The target, a peroxisomal membrane protein from the algal order Pelagomonadales, of which the sequence may cover only one domain, posed a mixed chemical problem. The site was built mainly from two helices. One offered small alanines, a valine and a glycine, which give a binder little to grip, interrupted by arginines and a glutamate. The other was largely polar and charged. A binder therefore had to cover shallow greasy patches while answering charges of both signs. Nothing was measured in the laboratory: a prediction model supplied the structures, and its own assessment of each interface decided how every mutation was called.

Target sequence: MASLPARLAARYETCLVGWPVPTKMATGACLWGLGDVVAQSATRKGDDAVDAPRLARAVTFGCVIHAPIAHVHYEFLESFVQRLKVPSGRVPLVKLVMEQFVYWGYFSNALYHFAMATMEGETTSAACDRVRDRLWPTMVAQWSFWIPVQYLNFRFAPVRHQLNVVLATSVVWTAFLSYTFPQKEEAPSEEL

Starting binder, a minibinder of 64 residues: QELKMKLEVAQQRLKQVKQAIKELQKYIDNNDADDEDYNMFFKLVDQFEYFQREIRRLKFELEQ

Computed backbone of the complex, before any changes:
Amino acid sequence: MASLPARLAARYETCLVGWPVPTKMATGACLWGLGDVVAQSATRKGDDAVDAPRLARAVTFGCVIHAPIAHVHYEFLESFVQRLKVPSGRVPLVKLVMEQFVYWGYFSNALYHFAMATMEGETTSAACDRVRDRLWPTMVAQWSFWIPVQYLNFRFAPVRHQLNVVLATSVVWTAFLSYTFPQKEEAPSEEL
Amino acid sequence: QELKMKLEVAQQRLKQVKQAIKELQKYIDNNDADDEDYNMFFKLVDQFEYFQREIRRLKFELEQ
């Protein structure tokens, strides 16, 4: 009997094959939005309804900013290992090092903090200050979380499921970012 | 030259696999597909990814 997960998985793959960037943008919207809902639930016990402007910023980031740039990152990473003719057994390690210690971790987390500050209405100078203050704690969390996760992913998961592991784990990561570095959700008196 | 022919063949294979994925998805949408149908579908997706990677590699080699 065809299960609902199999039908959904097939439909998703067909969308990804036909419309890779829009599908990844939609996925990014869902993942970052879900992460923010989880974070709001963890921090708002009993007091407030969902903060829709905060959720909208997370969804916008995941859809419009993160997904297109991440798409380019993974294209670059694949090209990089092909250019260097990395033996297939070392490809996961080389990708991990490039992603976590060379550029992507620093860039993507700086982008997150800068984009969130800008969407909250802060000046470019304030956004740069926010990146400066938050990047290192974010990187420590990044290495603590993603290095063990990606090692286990590359070691144990079949290649076709490694994306699913990353997608599922990203919900936890985006929830962590939204929880640890909450957006400013105060009343309009904080604007301007 | 030889690399351009390999690239053209890989591009044609990708197109064929993409079309096969669309047709099998249409079958799955209209029928109660069994496990063998889903196994074939995901094998086609694997082939699609293989040819995408091959085309990227061949394009890089042509730029050298």

The starting binder was a pair of helices joined by a short loop. In its model, Lys18, Ile21 and Phe48 lay against the target's Val17, Tyr38 covered the target's Ala2, Ala6, Arg7 and Ala10, and Phe41 and Phe42 sat over Ala10 and Glu13. Arg53 and Arg56 paired with the target's Glu78 and Glu75, and Asp29 with its Arg11. Each mutant below was built on the running best, which at first was this design.

The first mutant combined Ile28 to Val on helix 1 with Phe42 to Leu and Arg53 to Ser on helix 2. It was predicted to be damaging, and the starting design was kept. Leu42 lost the contacts Phe42 had made with the target's Ala9, Ala10 and Glu13, while Ser53 exchanged the salt bridge to Glu78 for a hydrogen bond to Gln82. The loss of an aromatic surface and of a charge pair probably contributed, though the three effects could not be separated.

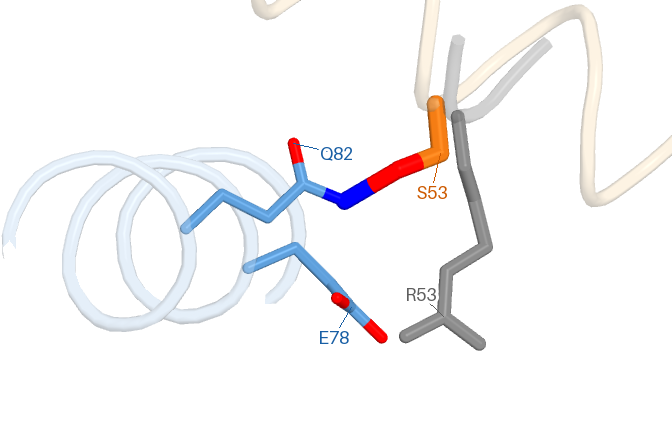
Arg53 to Ser, with the old binder side chain in gray, the new one in orange and the target's Glu78 and Gln82 in blue. In every panel, a dashed line is a polar contact in that particular model; some don't hold up in repeat predictions, and the text doesn't count them.

The next mutant carried three helix 2 mutations: Tyr38 to Asp, Val45 to His and Arg53 to Asn. In silico it underperformed the running best by a wide margin and was dropped. The model no longer placed the binder with confidence, so the new contacts could not be read. Tyr38 had covered the target's Ala2, Ala6, Arg7 and Ala10; a small charged Asp could not supply the same aromatic surface, a likely part of the failure.

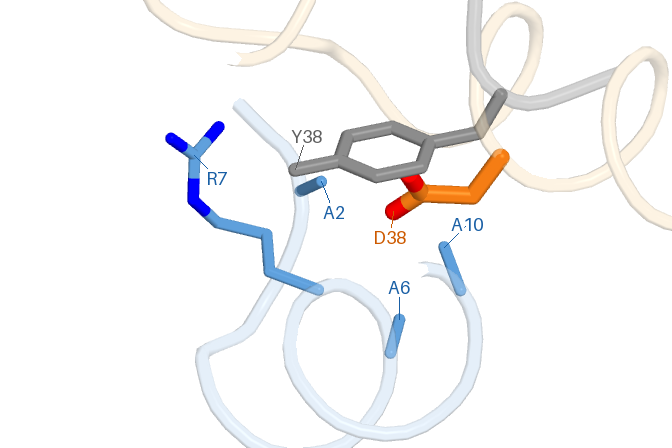
Tyr38 to Asp, near the target's Ala2, Ala6, Arg7 and Ala10.

Lys22 to Phe on helix 1, Ala33 to Gly in the loop and Glu49 to Phe on helix 2 were then combined. This mutant was expected to be a stronger binder and became the running best. Neither Lys22 nor Glu49 had held a steady contact. Phe22 now lay against the target's Thr14, Gly18 and Trp19, and Phe49 against its Val17, while residue 33 still only grazed the target's first residues. The added hydrophobic contact was the likeliest source of the gain, but the mutations were not tested singly.

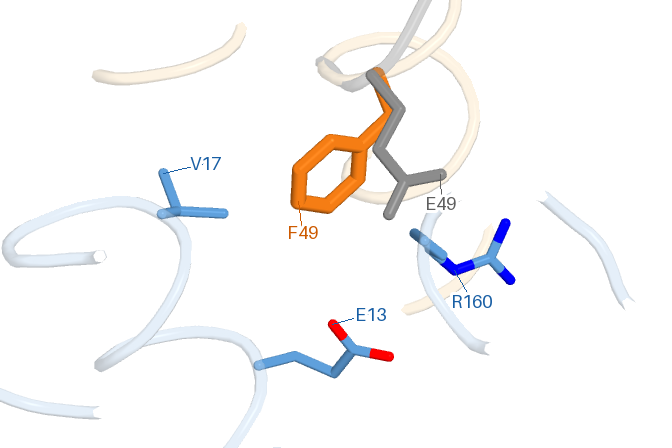
Glu49 to Phe, with the target's Glu13, Val17 and Arg160.

On that background, Phe41 to Tyr, Phe42 to Leu and Val45 to Thr were made together on helix 2. The mutant was much less likely to bind, by the model, and was not carried forward. Tyr41 kept its contacts with the target's Ala10 and Glu13 and even gained hydrogen bonds to Ala10 and Thr14. Leu42, however, again had no steady contact, and Thr45 only brushed Glu13 and Arg160. Lost hydrophobic cover may have outweighed the new hydrogen bonds.

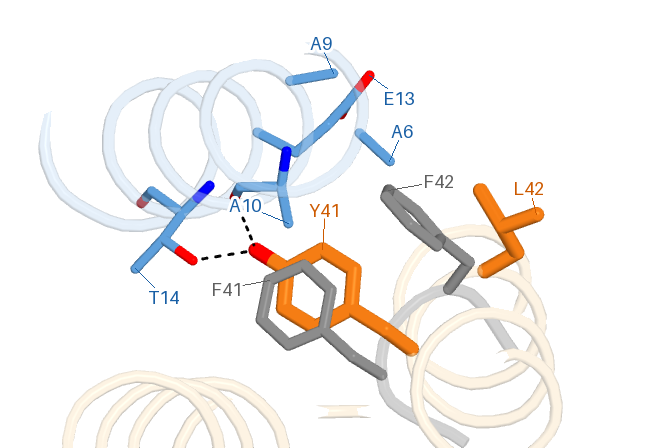
Phe41 to Tyr and Phe42 to Leu, with the target's Ala6, Ala9, Ala10, Glu13 and Thr14.

Lys18 to Leu and Gln25 to Asn on helix 1 were joined with Phe49 to Met on helix 2. A severe loss was predicted, and the running best stood. Leu18 still touched the target's Val17. The shorter Asn25 kept Thr14 but gave up Arg11 and the hydrogen bond to Thr14, and Met49 moved from Val17 to Arg160. Contacts made by Phe42 and Val45 also disappeared, so the damage could not be assigned to one residue.

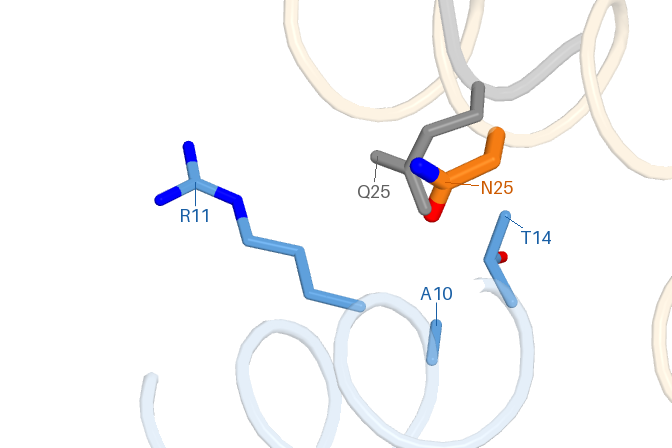
Gln25 to Asn, near the target's Ala10, Arg11 and Thr14.

Three more helix 2 mutations followed: Asp46 to Glu, Phe48 to Leu and Phe60 to Val. The mutant was expected to be a weaker binder, so the running best was unchanged. Asp46 had formed a salt bridge with the target's Arg160, whereas Glu46 merely lay against it. Leu48 had only slight contact with Val17, and Val60 kept Arg83 but lost Ser79 and Gln82. Smaller hydrophobic side chains plausibly covered less of the target.

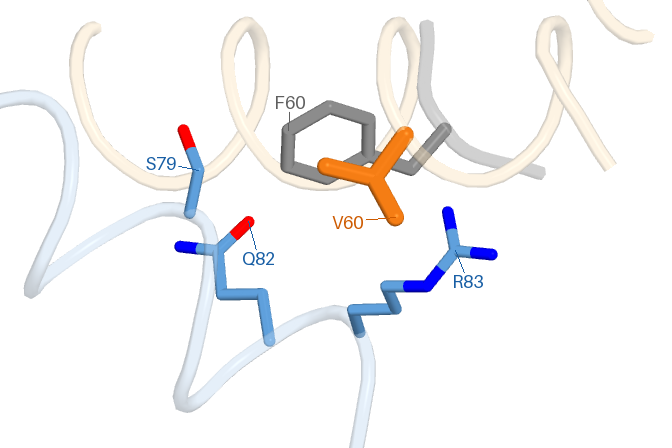
Phe60 to Val, with the target's Ser79, Gln82 and Arg83.

Asp29 to Glu on helix 1 was paired with Lys59 to Arg on helix 2. Together they were predicted to be tolerated, with essentially no change, and were not adopted. Glu29 retained the salt bridge with the target's Arg11, as expected from its unchanged charge. Residue 59 had no steady contact before or after.

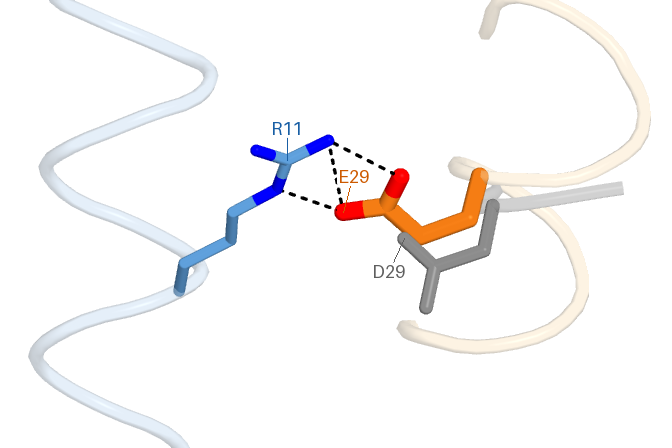
Asp29 to Glu, facing the target's Arg11.

Asp29 to Asn was next combined with Arg53 to Lys and Arg57 to Leu on helix 2. The model again saw no real difference, and the running best was retained. Asn29 barely reached the target's Arg11, so the salt bridge there did not appear essential. Lys53 formed one with Glu78, which may have compensated. Leu57 lay against Gln82, in place of a hydrogen bond from the backbone of Arg57.

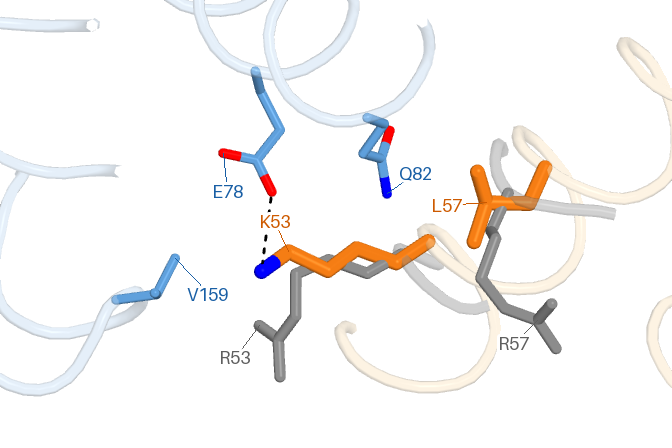
Arg53 to Lys and Arg57 to Leu, with the target's Glu78, Gln82 and Val159.

Gln25 to Met on helix 1 and Phe60 to Met on helix 2 formed another pair. In silico this mutant performed on a par with the running best, which was kept. Met25 lost the hydrogen bond to the target's Thr14 but touched Ala10, Arg11 and Thr14. Met60 preserved all the contacts of Phe60. Long, flexible, nonpolar side chains evidently could cover both places in the model.

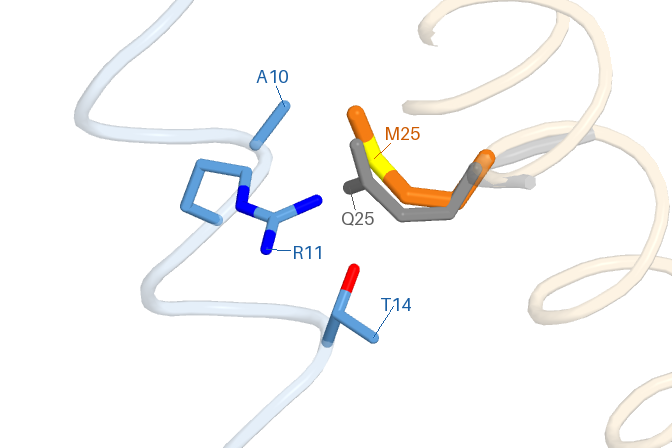
Gln25 to Met, with the target's Ala10, Arg11 and Thr14.

The same two positions were changed differently in a mutant with Gln25 to Lys, Phe60 to Tyr and, also on helix 2, Phe49 to Pro. It was predicted to be strongly damaging and was rejected. Lys25 lost contact with the target's Arg11, whose like charge was probably unwelcome, and the nearby Asp29 salt bridge vanished. Pro49 touched nothing steadily, and Tyr60 kept only Arg83. Proline also tends to disrupt a helix, so several causes were possible.

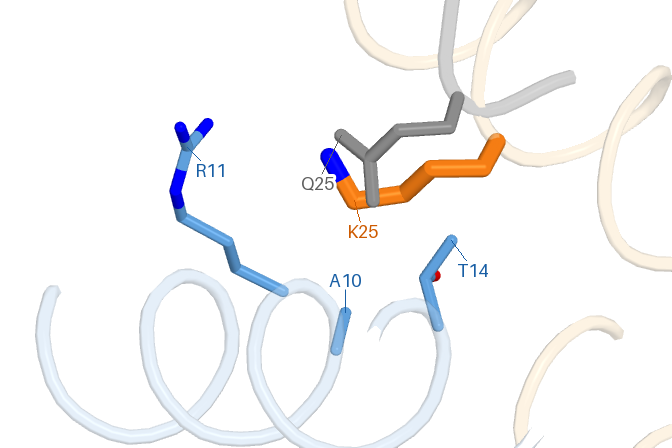
Gln25 to Lys, near the target's Ala10, Arg11 and Thr14.

Phe22 to His on helix 1 and Phe42 to Trp on helix 2 were tried as a pair. The mutant was predicted to be neutral, leaving the running best in place. His22 kept the target's Thr14 but not Gly18 or Trp19. Trp42 held Ala9 and Ala10 and added Glu13. The broader aromatic ring at 42 may have offset the smaller contact at 22.

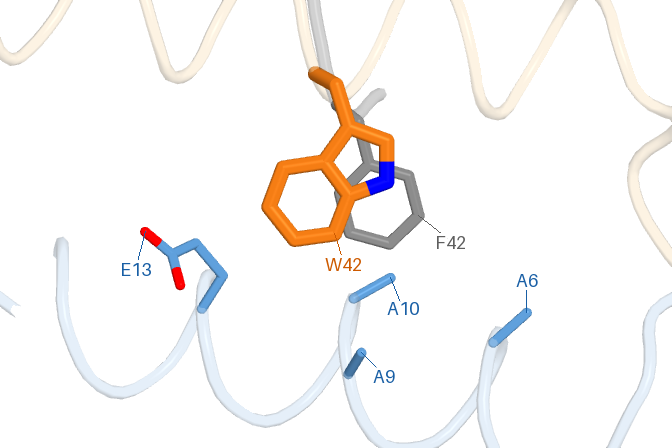
Phe42 to Trp, over the target's Ala6, Ala9, Ala10 and Glu13.

Asp29 to Gly on helix 1 was joined with Gly33 to Tyr in the loop. By the model this mutant was less likely to bind, and it was set aside. Gly29 had no steady contact with the target's Arg11, and Tyr33 grazed Met1 and Ala2 no more than Gly33 had. Since Asn29 had been tolerated without the salt bridge, glycine's tendency to loosen a helix was a plausible added cost.

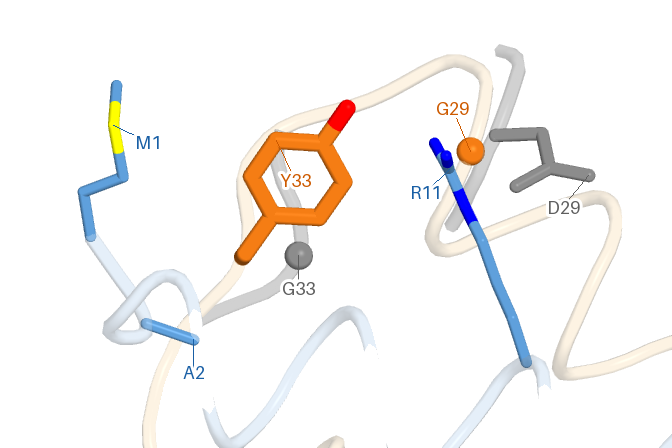
Asp29 to Gly and Gly33 to Tyr, with the target's Met1, Ala2 and Arg11.

Phe22 to Thr on helix 1 was then tested with Gln64 to Leu at the end of the chain. The pair underperformed the running best in silico and was discarded. Thr22 lost all steady contact with the target's Thr14, Gly18 and Trp19, and neighboring Ile21 and Gln25 lost contacts too. Leu64 gave up only a faint touch on Lys85. The missing aromatic ring at 22 was the more likely cause.

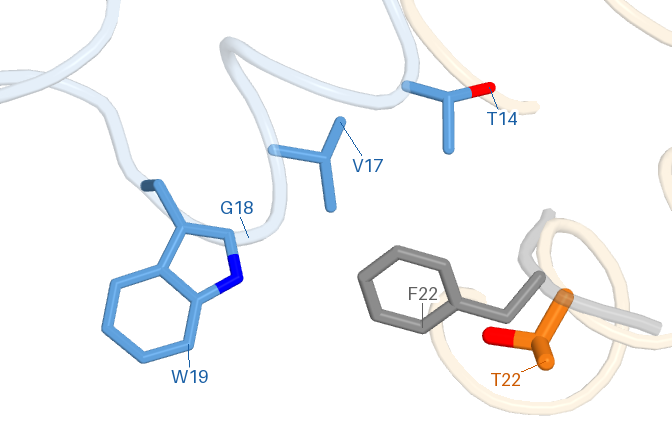
Phe22 to Thr, near the target's Thr14, Val17, Gly18 and Trp19.

Asp34 to Ser in the loop came with Phe60 to Ile on helix 2. This mutant was predicted to be advantageous and replaced the running best. Yet Ser34, like Asp34, had no steady contact, and Ile60 kept the target's Arg83 while losing Ser79 and Gln82. The contacts did not explain the gain, nor did they show which mutation produced it.

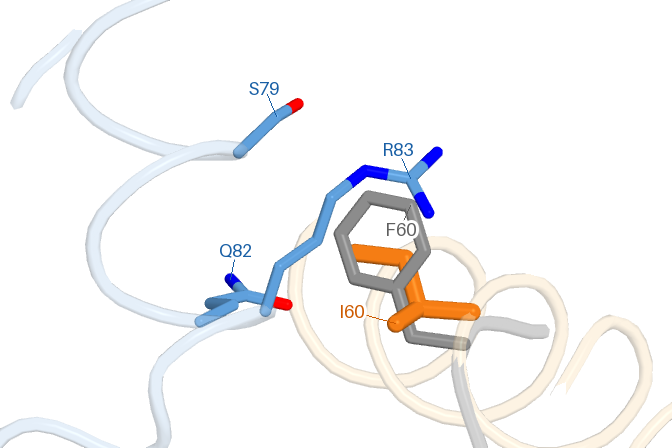
Phe60 to Ile, with the target's Ser79, Gln82 and Arg83.

The new background received Lys18 to Trp on helix 1 and Val45 to Lys and Glu63 to Asp on helix 2. The outcome was predicted to be far worse, and the mutant was dropped. Trp18 still covered the target's Val17, and Asp63 kept the salt bridge with Arg83. Lys45 still touched Glu13 but sat close to Arg160, so repulsion between like charges was one plausible reason.

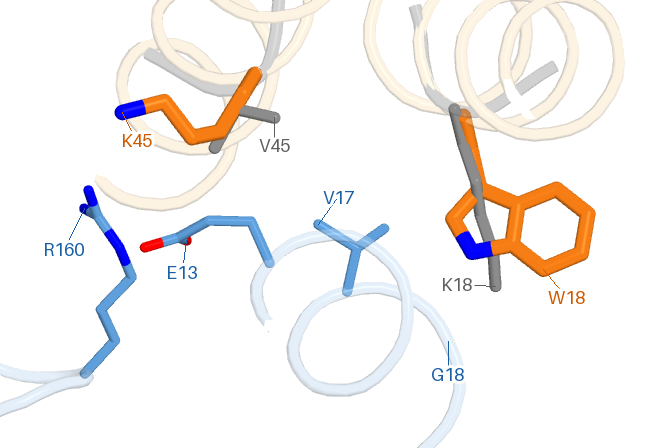
Lys18 to Trp and Val45 to Lys, with the target's Glu13, Val17, Gly18 and Arg160.

Phe22 to Tyr and Asp29 to Gly on helix 1 were combined with Phe49 to Leu on helix 2. The mutant was expected to bind less well, and the running best remained. Tyr22 kept the target's Thr14 and Gly18 but lost Trp19. Gly29 again lacked the salt bridge with Arg11, and Leu49 lost Val17 and Arg160. The reduced hydrophobic cover at 49 probably mattered, but no single mutation could be blamed.

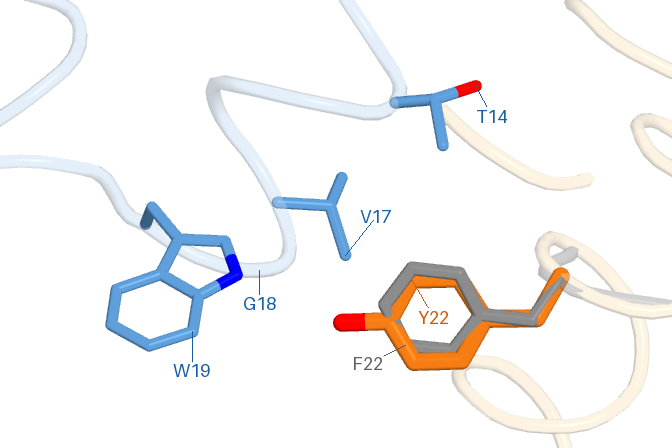
Phe22 to Tyr, near the target's Thr14, Val17, Gly18 and Trp19.

Arg56 to Tyr and Arg57 to Asp changed two neighbors on helix 2. Their combination was predicted to be damaging and was not kept. Arg56 had paired with the target's Glu75 and also touched Glu78, Ser79 and Gln82; Tyr56 contacted only Ser79, with a hydrogen bond. Asp57 lost the backbone hydrogen bond to Gln82. Losing a positive charge beside two target glutamates was the likeliest reason.

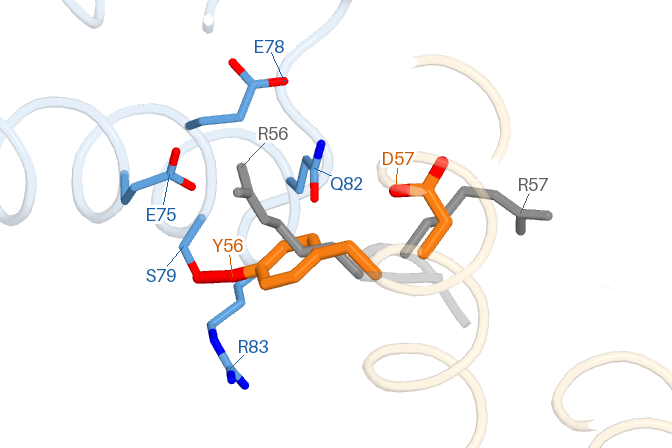
Arg56 to Tyr and Arg57 to Asp, with the target's Glu75, Glu78, Ser79, Gln82 and Arg83.

The overall best was therefore the mutant with Asp34 to Ser and Phe60 to Ile, built on Lys22 to Phe, Ala33 to Gly and Glu49 to Phe. It was predicted to outperform the starting design, with a confidently modelled interface.

Best design: QELKMKLEVAQQRLKQVKQAIFELQKYIDNNDGSDEDYNMFFKLVDQFFYFQREIRRLKIELEQ

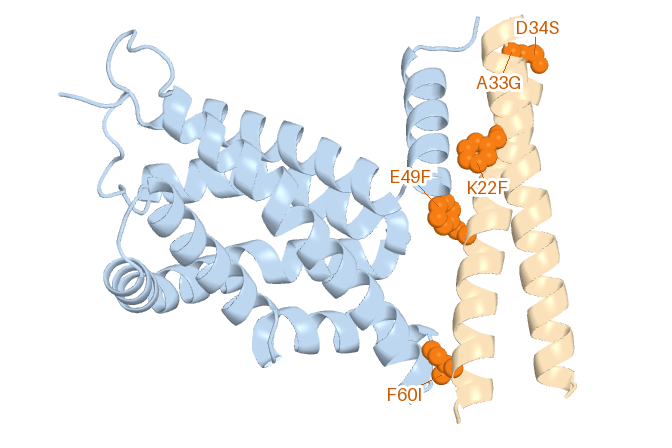
The whole complex, with the target in pale blue, the binder in pale orange and the side chains that differ from the start shown as orange spheres.

Taken together, the predictions favored a binder that laid hydrophobic side chains along the target's first helix and placed charges opposite its charged residues. Around the target's Val17, they favored Phe at 48 and 49; Leu at 48, and Met, Leu or Pro at 49, appeared only in weaker mutants. An aromatic residue suited position 22, although His was tolerated beside Trp42 and Tyr appeared in a losing group. Over the target's alanines, Tyr38 and an aromatic at 42 were favored, Phe or Trp rather than Leu. Val45 was best left alone, since His, Thr and Lys all came in much weaker combinations.

At 25, Gln or Met was favored over Asn or Lys. At 29, Asp, Glu and Asn were all tolerated, whereas Gly was best avoided. Toward the target's glutamates, the predictions favored a positive charge at 53, either Arg or Lys, and Arg at 56. Position 60 accepted Ile, Phe or Met, while Val and Tyr occurred only in losing groups. Most of these preferences came from mutations made together, so they remain predictions to be tested one residue at a time.